# Fitting a nanobody to a mixed oily and charged surface

The site on this amino acid-binding protein from Phycisphaerae poses an awkward chemical problem. Its strands carry oily side chains alongside arginines, while the neighboring loops are rich in serine and charged residues. A binder has to cover the greasy parts without leaving polar groups stranded.

The target sequence: MKVDVSRVDVWVASIEDRPGGMAEKLDVLAQADVDLEFIIARRSSSSPGTAVVFVTPIKGARQARAARKVGFEKTKSLRAIRVATGNKPGYGAELTKKLGGAGINLRGFSGASISNRAVFYVGFDSNEDAGKAIRLLK

The starting nanobody: EVQLVESGGGLVQPGGSLRLSCTASGMTEGIYIYGWYRQAPGNQRELAATIQYSGYTKYADSVKGRFTISRDKNTVYLQMNSLKPEDTAVYYCHLMELEFLRDAEVYWGQGTQVTVSS

Structure prediction before any mutation:
């Protein structure tokens, strides 16, 4: 089974924490033919009334312009990786055990599967840890 | 540590102008949203304006067209024109640090008083 591991450029925006707050931004991306693989939005506990949304991927100048028009900015992908794998029950446990065994702590962990495919987005405390993770998992 | 230093508040007549400034220091590499919030007596603190490194701006409806936010490196400015008594408030510099899969970190200045009275 192949495991595809890469750094990932994630785009971020702040949004109003209210009904419809995210929809306008996502509609602009859709009109620019953005085909998102990953979306996560969370309320900010530090700034009530505000939420933060992360999206990926944004490909090419046209999509990037559309994203910027509605307040998305590209992260530097220094601290995040994408892990894609096939049908393998328990891979999330195997993945996190490998990282923990190498002394790599996680800032955040997100995963989902559909049918026989799984995708994980993993955030780290540092660029160094993300680099170690890539080398370990490839 | 992140520090925010505001200046430029004061007393002004209705219809007048003021320019607030805020210099941020101690920041690490990251994505930051700069902003100004304000708090009138008896009210909750509310957003006035924000600006991102990319130049994307957002304004509260109550100040749109009268206030302009801008940024030069780590200094953010709020140009306040056509001031009204309703704009009387303590204005706070605000910095929001965004990081993937992490709760945002928020920093506040000490505040600068703006008073608009005839």
């Amino acid at each position: 089974m192949k495991v595809d591991v890469s750094r990932v450029d994630v785009w971020v925006a702040s949004i109003e924490d209210r009904p419809g707050g995210m929809a306008e931004k996502l509609d602009v991306l859709a009109q620019a033919d953005v085909d998102l693989e990953f979306i996560i939005a969370r309320r900010s506990s530090s700034s009530p009334g505000t939420a933060v949304v992360f999206v990926t991927p944004i490909k090419g100048a046209r999509q990037a312009r559309a994203a910027r028009k509605v307040g998305f900015e590209k992260t530097k992908s220094l601290r995040a990786i994408r892990v894609a794998t096939g049908n393998k029950p328990g891979y999330g446990a195997e993945l996190t055990k490998k990282l923990g065994g190498a002394g790599i702590n996680l800032r955040g962990f997100s995963g989902a599967s559909i049918s026989n495919r799984a995708v994980f987005y993993v955030g780290f405390d540092s660029n160094e840890d993300a680099g170690k993770a890539i080398r370990l998992l490839k | 540590e992140v520090q925010l230093v505001e200046s430029g508040g004061g007393l002004v007549q209705p219809g007048g102008s003021l320019r607030l400034s805020c210099t941020a220091s101690g920041m690490t590499e990251g994505i930051y949203i700069y902003g100004w919030y304000r708090q009138a007596p008896g009210n909750q603190r509310e957003l006035a304006a924000t600006i991102q490194y990319s130049g994307y701006t957002k304004y509260a409806d109550s100040v749109k067209g009268r206030f302009t936010i801008s940024r030069d490196k780590n200094t953010v400015y709020l140009q306040m024109n056509s001031l009204k008594p309703e704009d009387t408030a303590v204005y706070y510099c605000h910095l929001m640090e965004l990081e993937f899969l992490r709760d945002a970190e928020v920093y506040w200045g000490q505040g600068t008083q703006v008073t608009v009275s005839s």

All the structures and binding outcomes here come from computational prediction, not experiment. Residues are numbered sequentially along each chain, not by an antibody scheme. Each step mutates the best design so far, the incumbent, and is compared with it.

## 1. What does F100I do in CDR3?

It ranks worse. The binder's Phe100 lies against a largely hydrophobic patch that includes the target's Val10, Phe38, Phe54 and Tyr121. The isoleucine variant has no reliable pose, but a smaller, branched side chain may cover that patch less well.

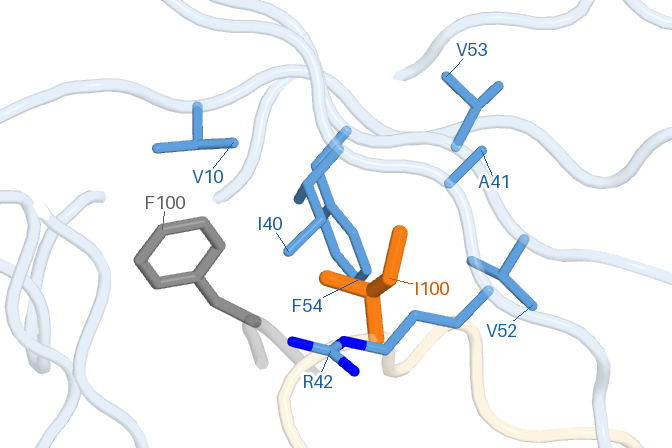
F100I, laid onto the earlier design's pose near target Val10, Ile40 and Phe54, with the old side chain gray, the new one orange and target residues blue. Dashes in these pictures mark polar contacts in a single prediction; only those that persist from model to model count as bonds in the text.

## 2. How do E29Q and R102W fare together?

Computed binding holds level, and neither is kept. In CDR1, Gln29 loses the glutamate's contact with the target's Lys76. In CDR3, Trp102 removes a positive charge beside the target's Arg107 and packs against that residue and Arg79. Gain and loss may cancel.

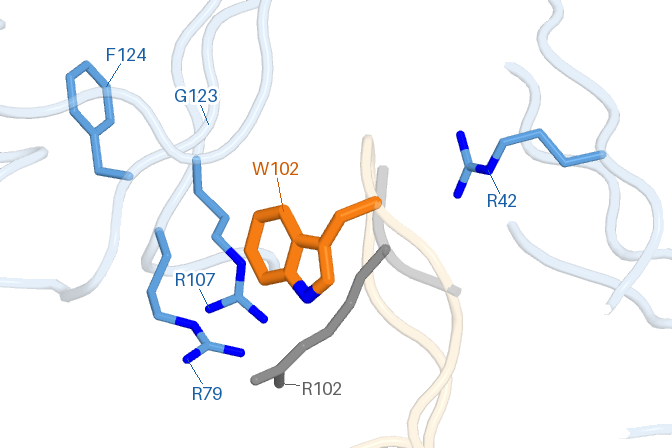
R102W with target Arg42, Arg79 and Arg107.

## 3. What happens with M96Y?

Computed binding goes down. The binder's Met96, in CDR3, rests on the target's Thr50. A rigid ring may fit there less easily than flexible methionine, though the variant's placement is too uncertain to tell.

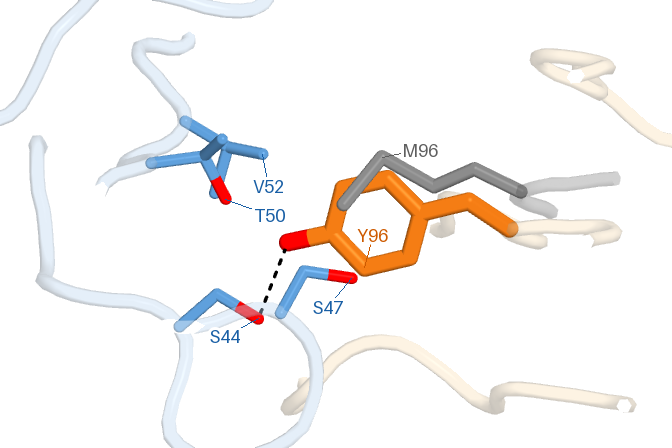
M96Y near target Ser47, Thr50 and Val52.

## 4. What about Y56R with L101I?

The pair ranks worse. In the incumbent, CDR2's Tyr56 lies on the target's Lys69, Val70 and Gly71, and CDR3's Leu101 touches its Ile40 and Gly108. Arginine could be repelled by that lysine, but no dependable pose emerges and either mutation could be responsible.

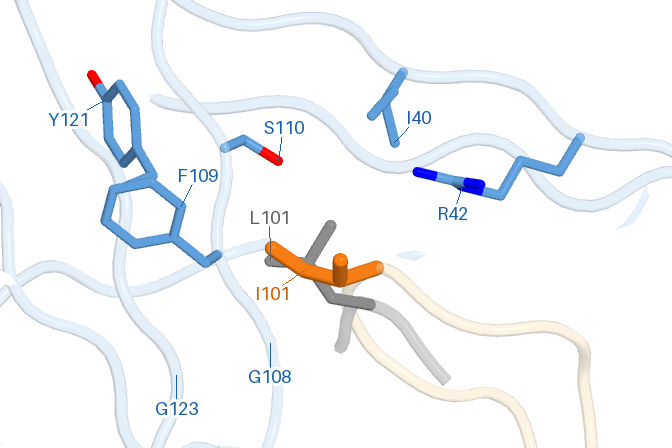
L101I near target Ile40, Gly108 and Tyr121.

## 5. Where do E29D, Q52S and S54G lead?

The ranking hardly moves, so the incumbent stays. The binder's Asp29 only grazes the target's Lys76. In CDR2, Ser52 gives up the target's Gly71 but still hydrogen-bonds to its Glu73, as does the backbone of Gly54. Those surviving bonds may explain why shorter side chains are tolerated.

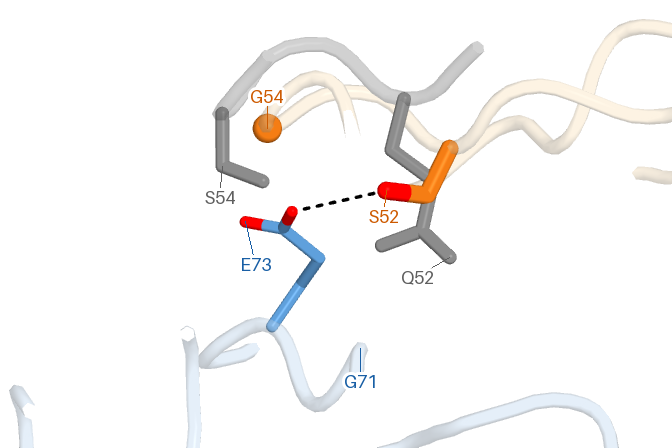
Q52S and S54G with target Gly71 and Glu73.

## 6. How do S54N, Y56M and R102Y compare?

They rank about level and are not adopted. The mutations replace binder side chains that meet the target's Glu73, its Lys69 to Gly71 stretch and its Arg107, respectively. With no trustworthy pose, the tie says little about what the replacements do.

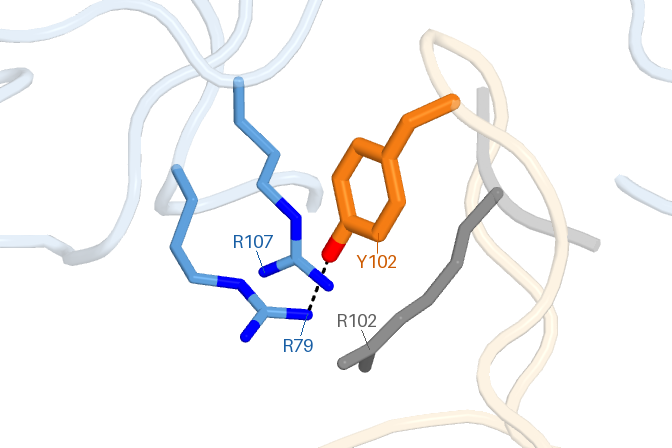
R102Y near target Arg79 and Arg107.

## 7. What comes of Q52L, F100Q and L101Y?

Computed binding falls. Leucine cannot make the side-chain hydrogen bonds of the binder's Gln52, and glutamine replaces an oily ring in CDR3 while its neighbor grows bulkier. The pose is unresolved, and the effects cannot be separated.

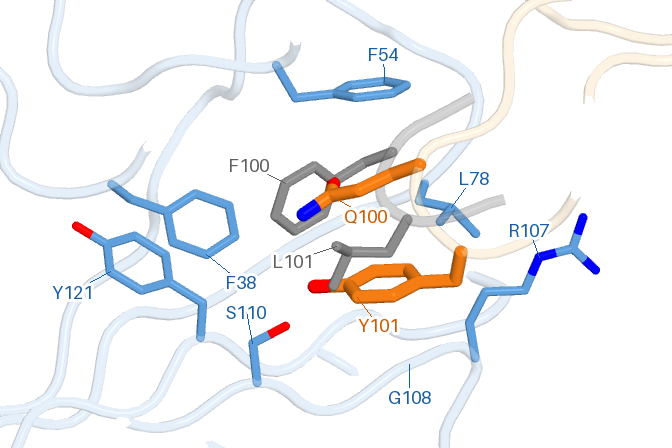
L101Y and F100Q near target Phe38, Phe54 and Tyr121.

## 8. What does L101W do?

Computed binding goes up sharply, and this becomes the incumbent. The binder's leucine reached the target's Ile40 and Gly108. Tryptophan keeps both and adds Phe38, Arg42, Arg107, Phe109 and Ser110. Its broad ring probably suits a surface made of hydrophobic side chains, arginine stems and the flat space over a glycine.

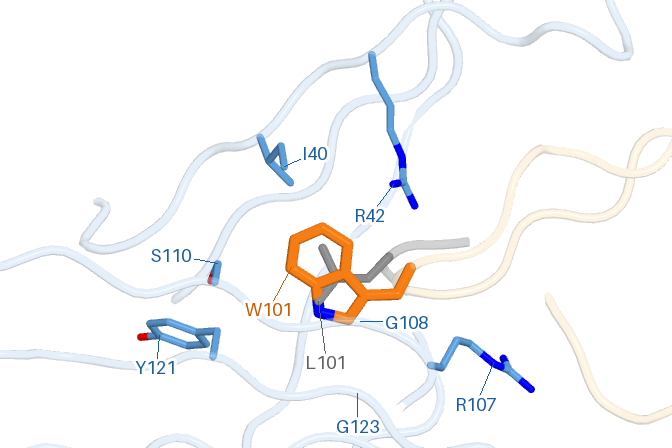
L101W with target Ile40, Arg42, Arg107 and Gly108.

## 9. How does F100N fare beside that tryptophan?

It ranks worse. The binder's Phe100 packs against the target's Val10, Phe38, Phe54, Ala80 and Gly123, whereas asparagine merely brushes Phe54 and Arg107. In this design, the likely cost is hydrophobic surface left poorly covered.

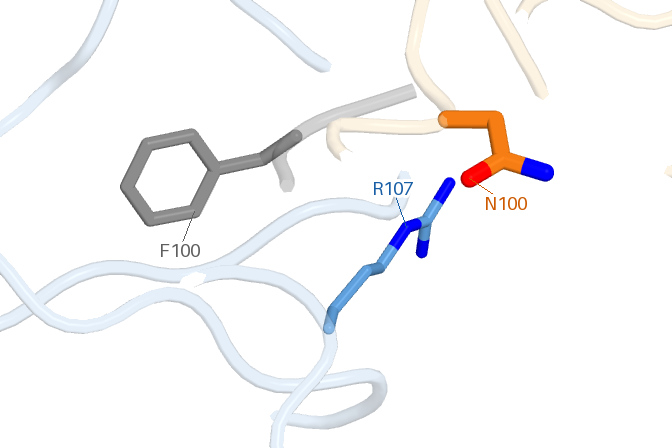
F100N near target Arg107, with the old binder laid onto the new pose.

## 10. What follows from I31L and Y53H?

Computed binding drops. In CDR1, Leu31 keeps the target's Val12 and Glu73 but loses Thr75, while CDR2's His53 preserves a backbone hydrogen bond to Glu73. The binder's Trp101 also slips off the target's Ile40, so the cost may lie away from the mutations.

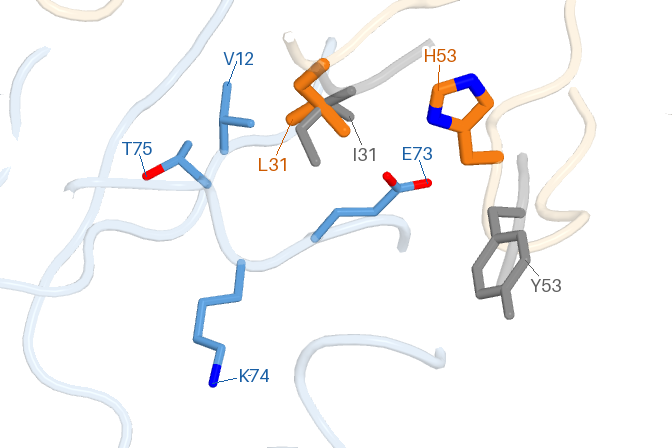
I31L and Y53H with target Val12, Glu73 and Thr75.

## 11. What do Y53R, E97R and V106A do together?

The trio ranks better, and all are carried forward. The mutated residues' own contacts hardly explain it. The binder's Arg53 only skims the target's Glu73, Arg97 has no stable partner, and Ala106 keeps the target's Ser46 but loses Ser47. However, the framework's Tyr37 gains hydrogen bonds to the target's Thr50 and Pro48 backbone. Perhaps the smaller alanine lets that loop settle closer, though no mutation is tested alone.

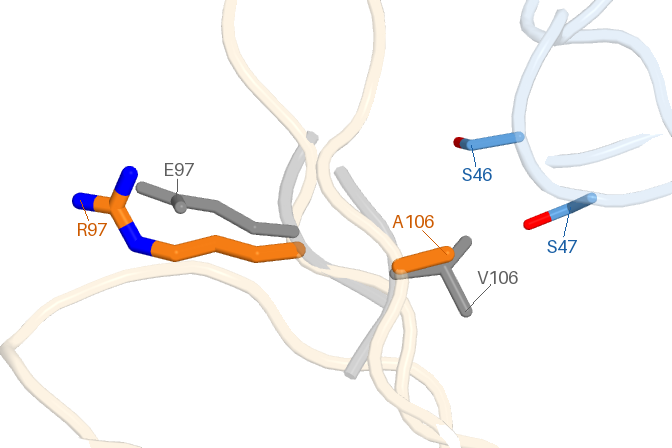
V106A and E97R with target Ser46 and Ser47.

## 12. What is the effect of I31Y with R53E?

Computed binding goes down steeply. The binder's Tyr31 keeps the target's Val12 and Glu73 but loses Thr75, and Glu53 hardly reaches the target's Lys76. Elsewhere, the binder's Gln52 loses its hydrogen bond to Glu73 and Arg102 its salt bridge to the target's Asp125. These losses may contribute, but neither mutation can be singled out.

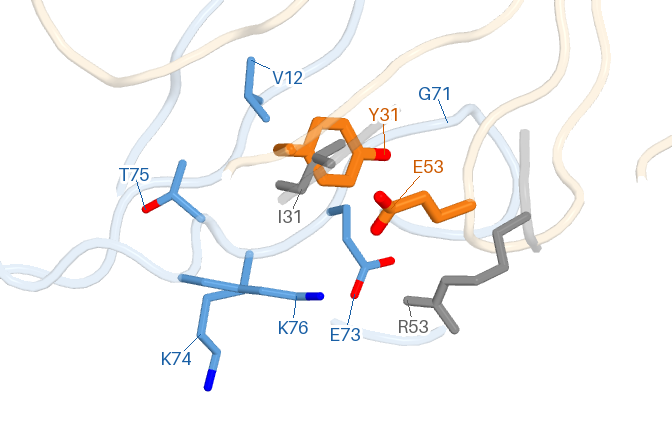
I31Y and R53E with target Val12, Glu73 and Lys76.

## 13. How about R53P and L98F?

This variant ranks far worse. The binder's Pro53 packs against the target's Glu73, and CDR3's Phe98 adds the target's Ser14 to leucine's contacts with Val12 and Val52. Yet the binder's Tyr37 loses its hold on the target's Pro48 and Thr50. A bulkier CDR3 or stiffer CDR2 may shift the nanobody at the expense of that edge.

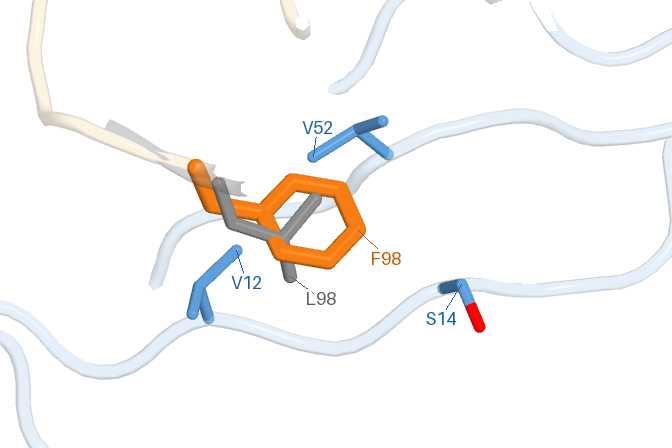
L98F with target Val12, Ser14 and Val52.

## 14. What happens when F100N comes with A104I?

Computed binding rises, and the incumbent takes both. The binder's Asn100 leaves the hydrophobic patch for the target's Arg107. Ile104 trades alanine's backbone hydrogen bond to the target's Ser46 for packing on Arg42, Ser44, Val52 and Phe54. The binder's Trp101 now covers the target's Phe38, Phe54 and Ala80, formerly partners of Phe100.

F100N alone ranked worse in step 9, so the inference is that this patch needs covering, and a rearranged CDR3 can do it with other residues. The step 11 mutations are also present now, so A104I cannot take sole credit.

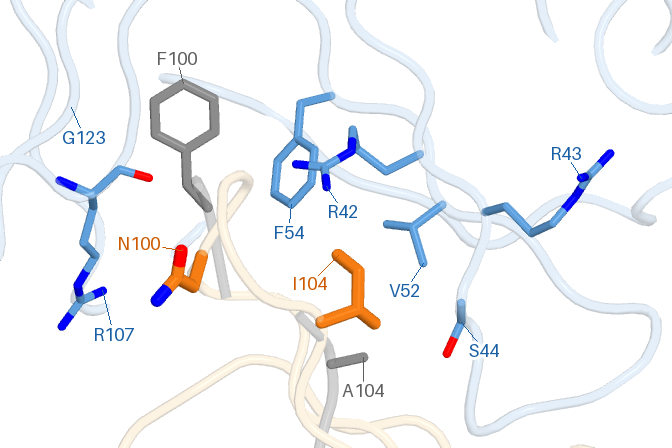
F100N and A104I with target Arg42, Val52, Phe54 and Arg107.

## 15. What does I33V do in CDR1?

Computed binding falls a long way. Valine, like isoleucine, touches the target's Ser14, but the binder's Ile31 loses the target's Val12 and Glu73, and Glu29 loses its Lys76. CDR1 appears to shift, although the local contact does not explain so large an effect.

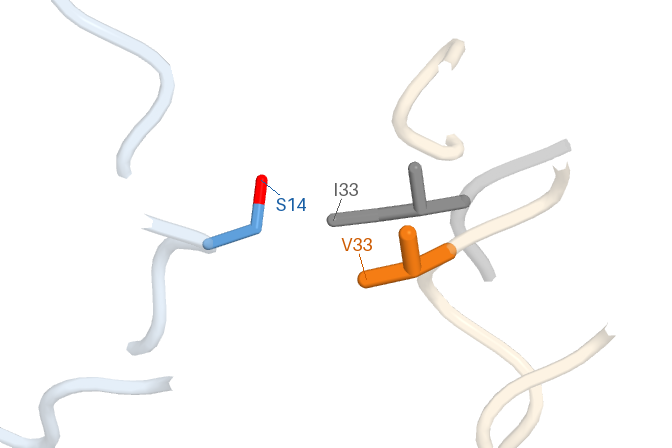
I33V with target Ser14.

## 16. How does I31Y fare with R102V?

The pair ranks worse. The binder's Tyr31 gains a hydrogen bond to the target's Glu73 and exchanges Lys76 for Thr75. Val102 still packs on the target's Arg107, but lacks arginine's hydrogen bonds with Arg42, Leu106 and Arg107. These all involve backbone atoms, so their loss may reflect a change in CDR3's seating.

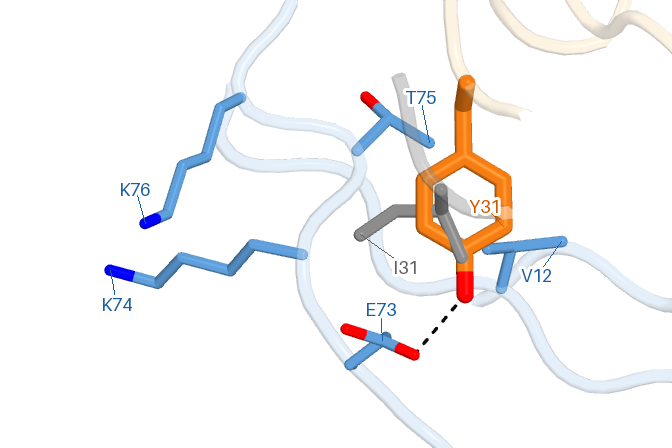
I31Y with target Val12, Glu73 and Thr75.

## 17. What about I31Y, I33V and R53E together?

Computed binding is essentially unchanged, and the incumbent stays. The binder's Tyr31 touches only the target's Glu73, and Val33 stays on its Ser14. Glu53 replaces a like-charge encounter with the target's Lys76 by a salt bridge, which may offset lost packing. These mutations ranked far worse in steps 12 and 15, so their effects appear to depend on context.

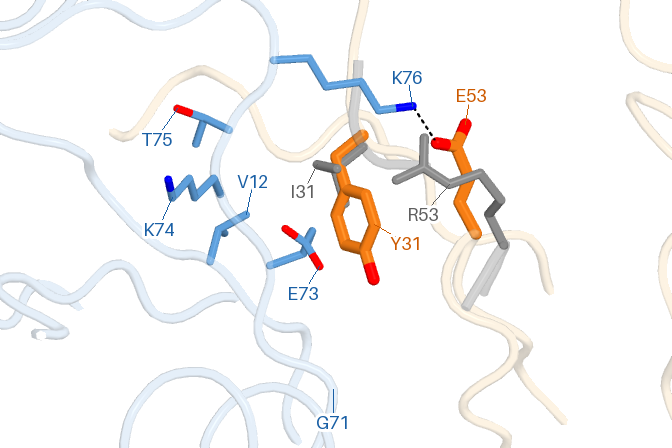
I31Y and R53E with target Glu73 and Lys76.

## 18. Where do I33V, K58I and R102V lead?

Computed binding goes down. The binder's Val33 scarcely meets the target's Ser14. In CDR2, Ile58 packs along the target's Ser14 to Glu16 but cannot make lysine's salt bridge to Glu16. Of arginine's contacts, Val102 retains only the backbone bond to the target's Arg42. The added packing probably fails to repay the polar losses.

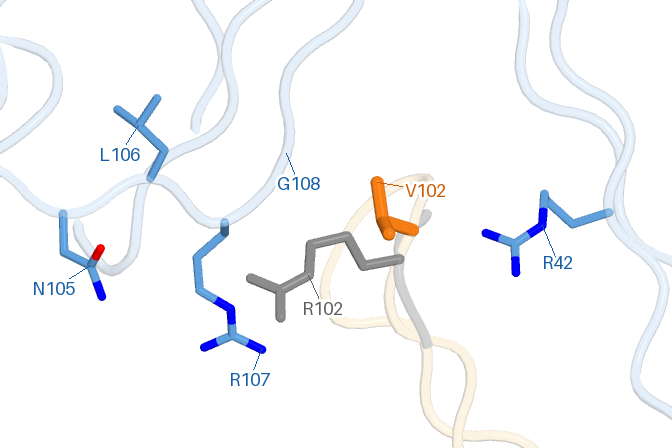
R102V with target Arg42, Leu106 and Arg107.

## What this target wants

The best design comes from step 14 and carries Y53R, E97R, F100N, L101W, A104I and V106A. It ranks far better than the start, with a confidently predicted interface.

Its sequence: EVQLVESGGGLVQPGGSLRLSCTASGMTEGIYIYGWYRQAPGNQRELAATIQRSGYTKYADSVKGRFTISRDKNTVYLQMNSLKPEDTAVYYCHLMRLENWRDIEAYWGQGTQVTVSS

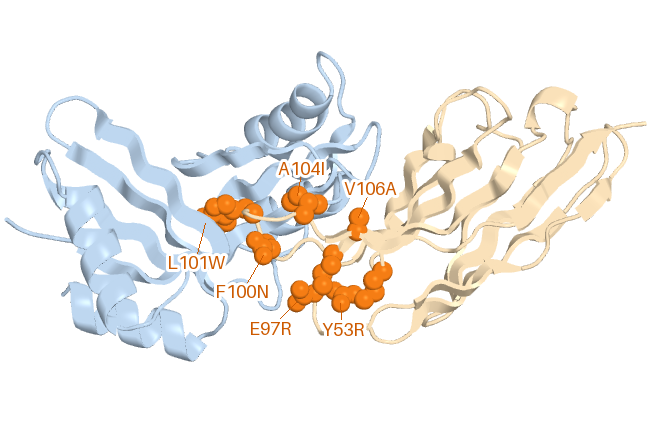
The final complex, with the target pale blue, the binder pale orange and side chains that differ from the start as orange spheres.

Above all, the predictions favor hydrophobic cover from CDR3. Tryptophan at binder position 101, the only mutation to improve the ranking alone, spreads over the target's Phe38, Ile40, Phe54 and Tyr121. Aliphatic side chains at binder positions 98 and 104 meet the target's Val52, and a flexible methionine at 96 rests on its Thr50.

Around that core, the favored design offers polar partners. The binder's Glu99 hydrogen-bonds to the target's backbone from Lys76 to Leu78, and Arg102 runs alongside the target's Leu106 and Arg107. Binder Gln52 meets target Glu73, binder Lys58 pairs with target Glu16, and the framework's Tyr37 holds the target's Pro48 and Thr50. The evidence for these comes from contacts and combined mutations, so it is less direct.

The predictions argue against removing the ring at binder position 100 unless other residues cover its patch, and against tyrosine at 96 or valine alone at 33. Variants that replace the binder's Ile31 or Arg102 never rank better, though each carries other mutations too.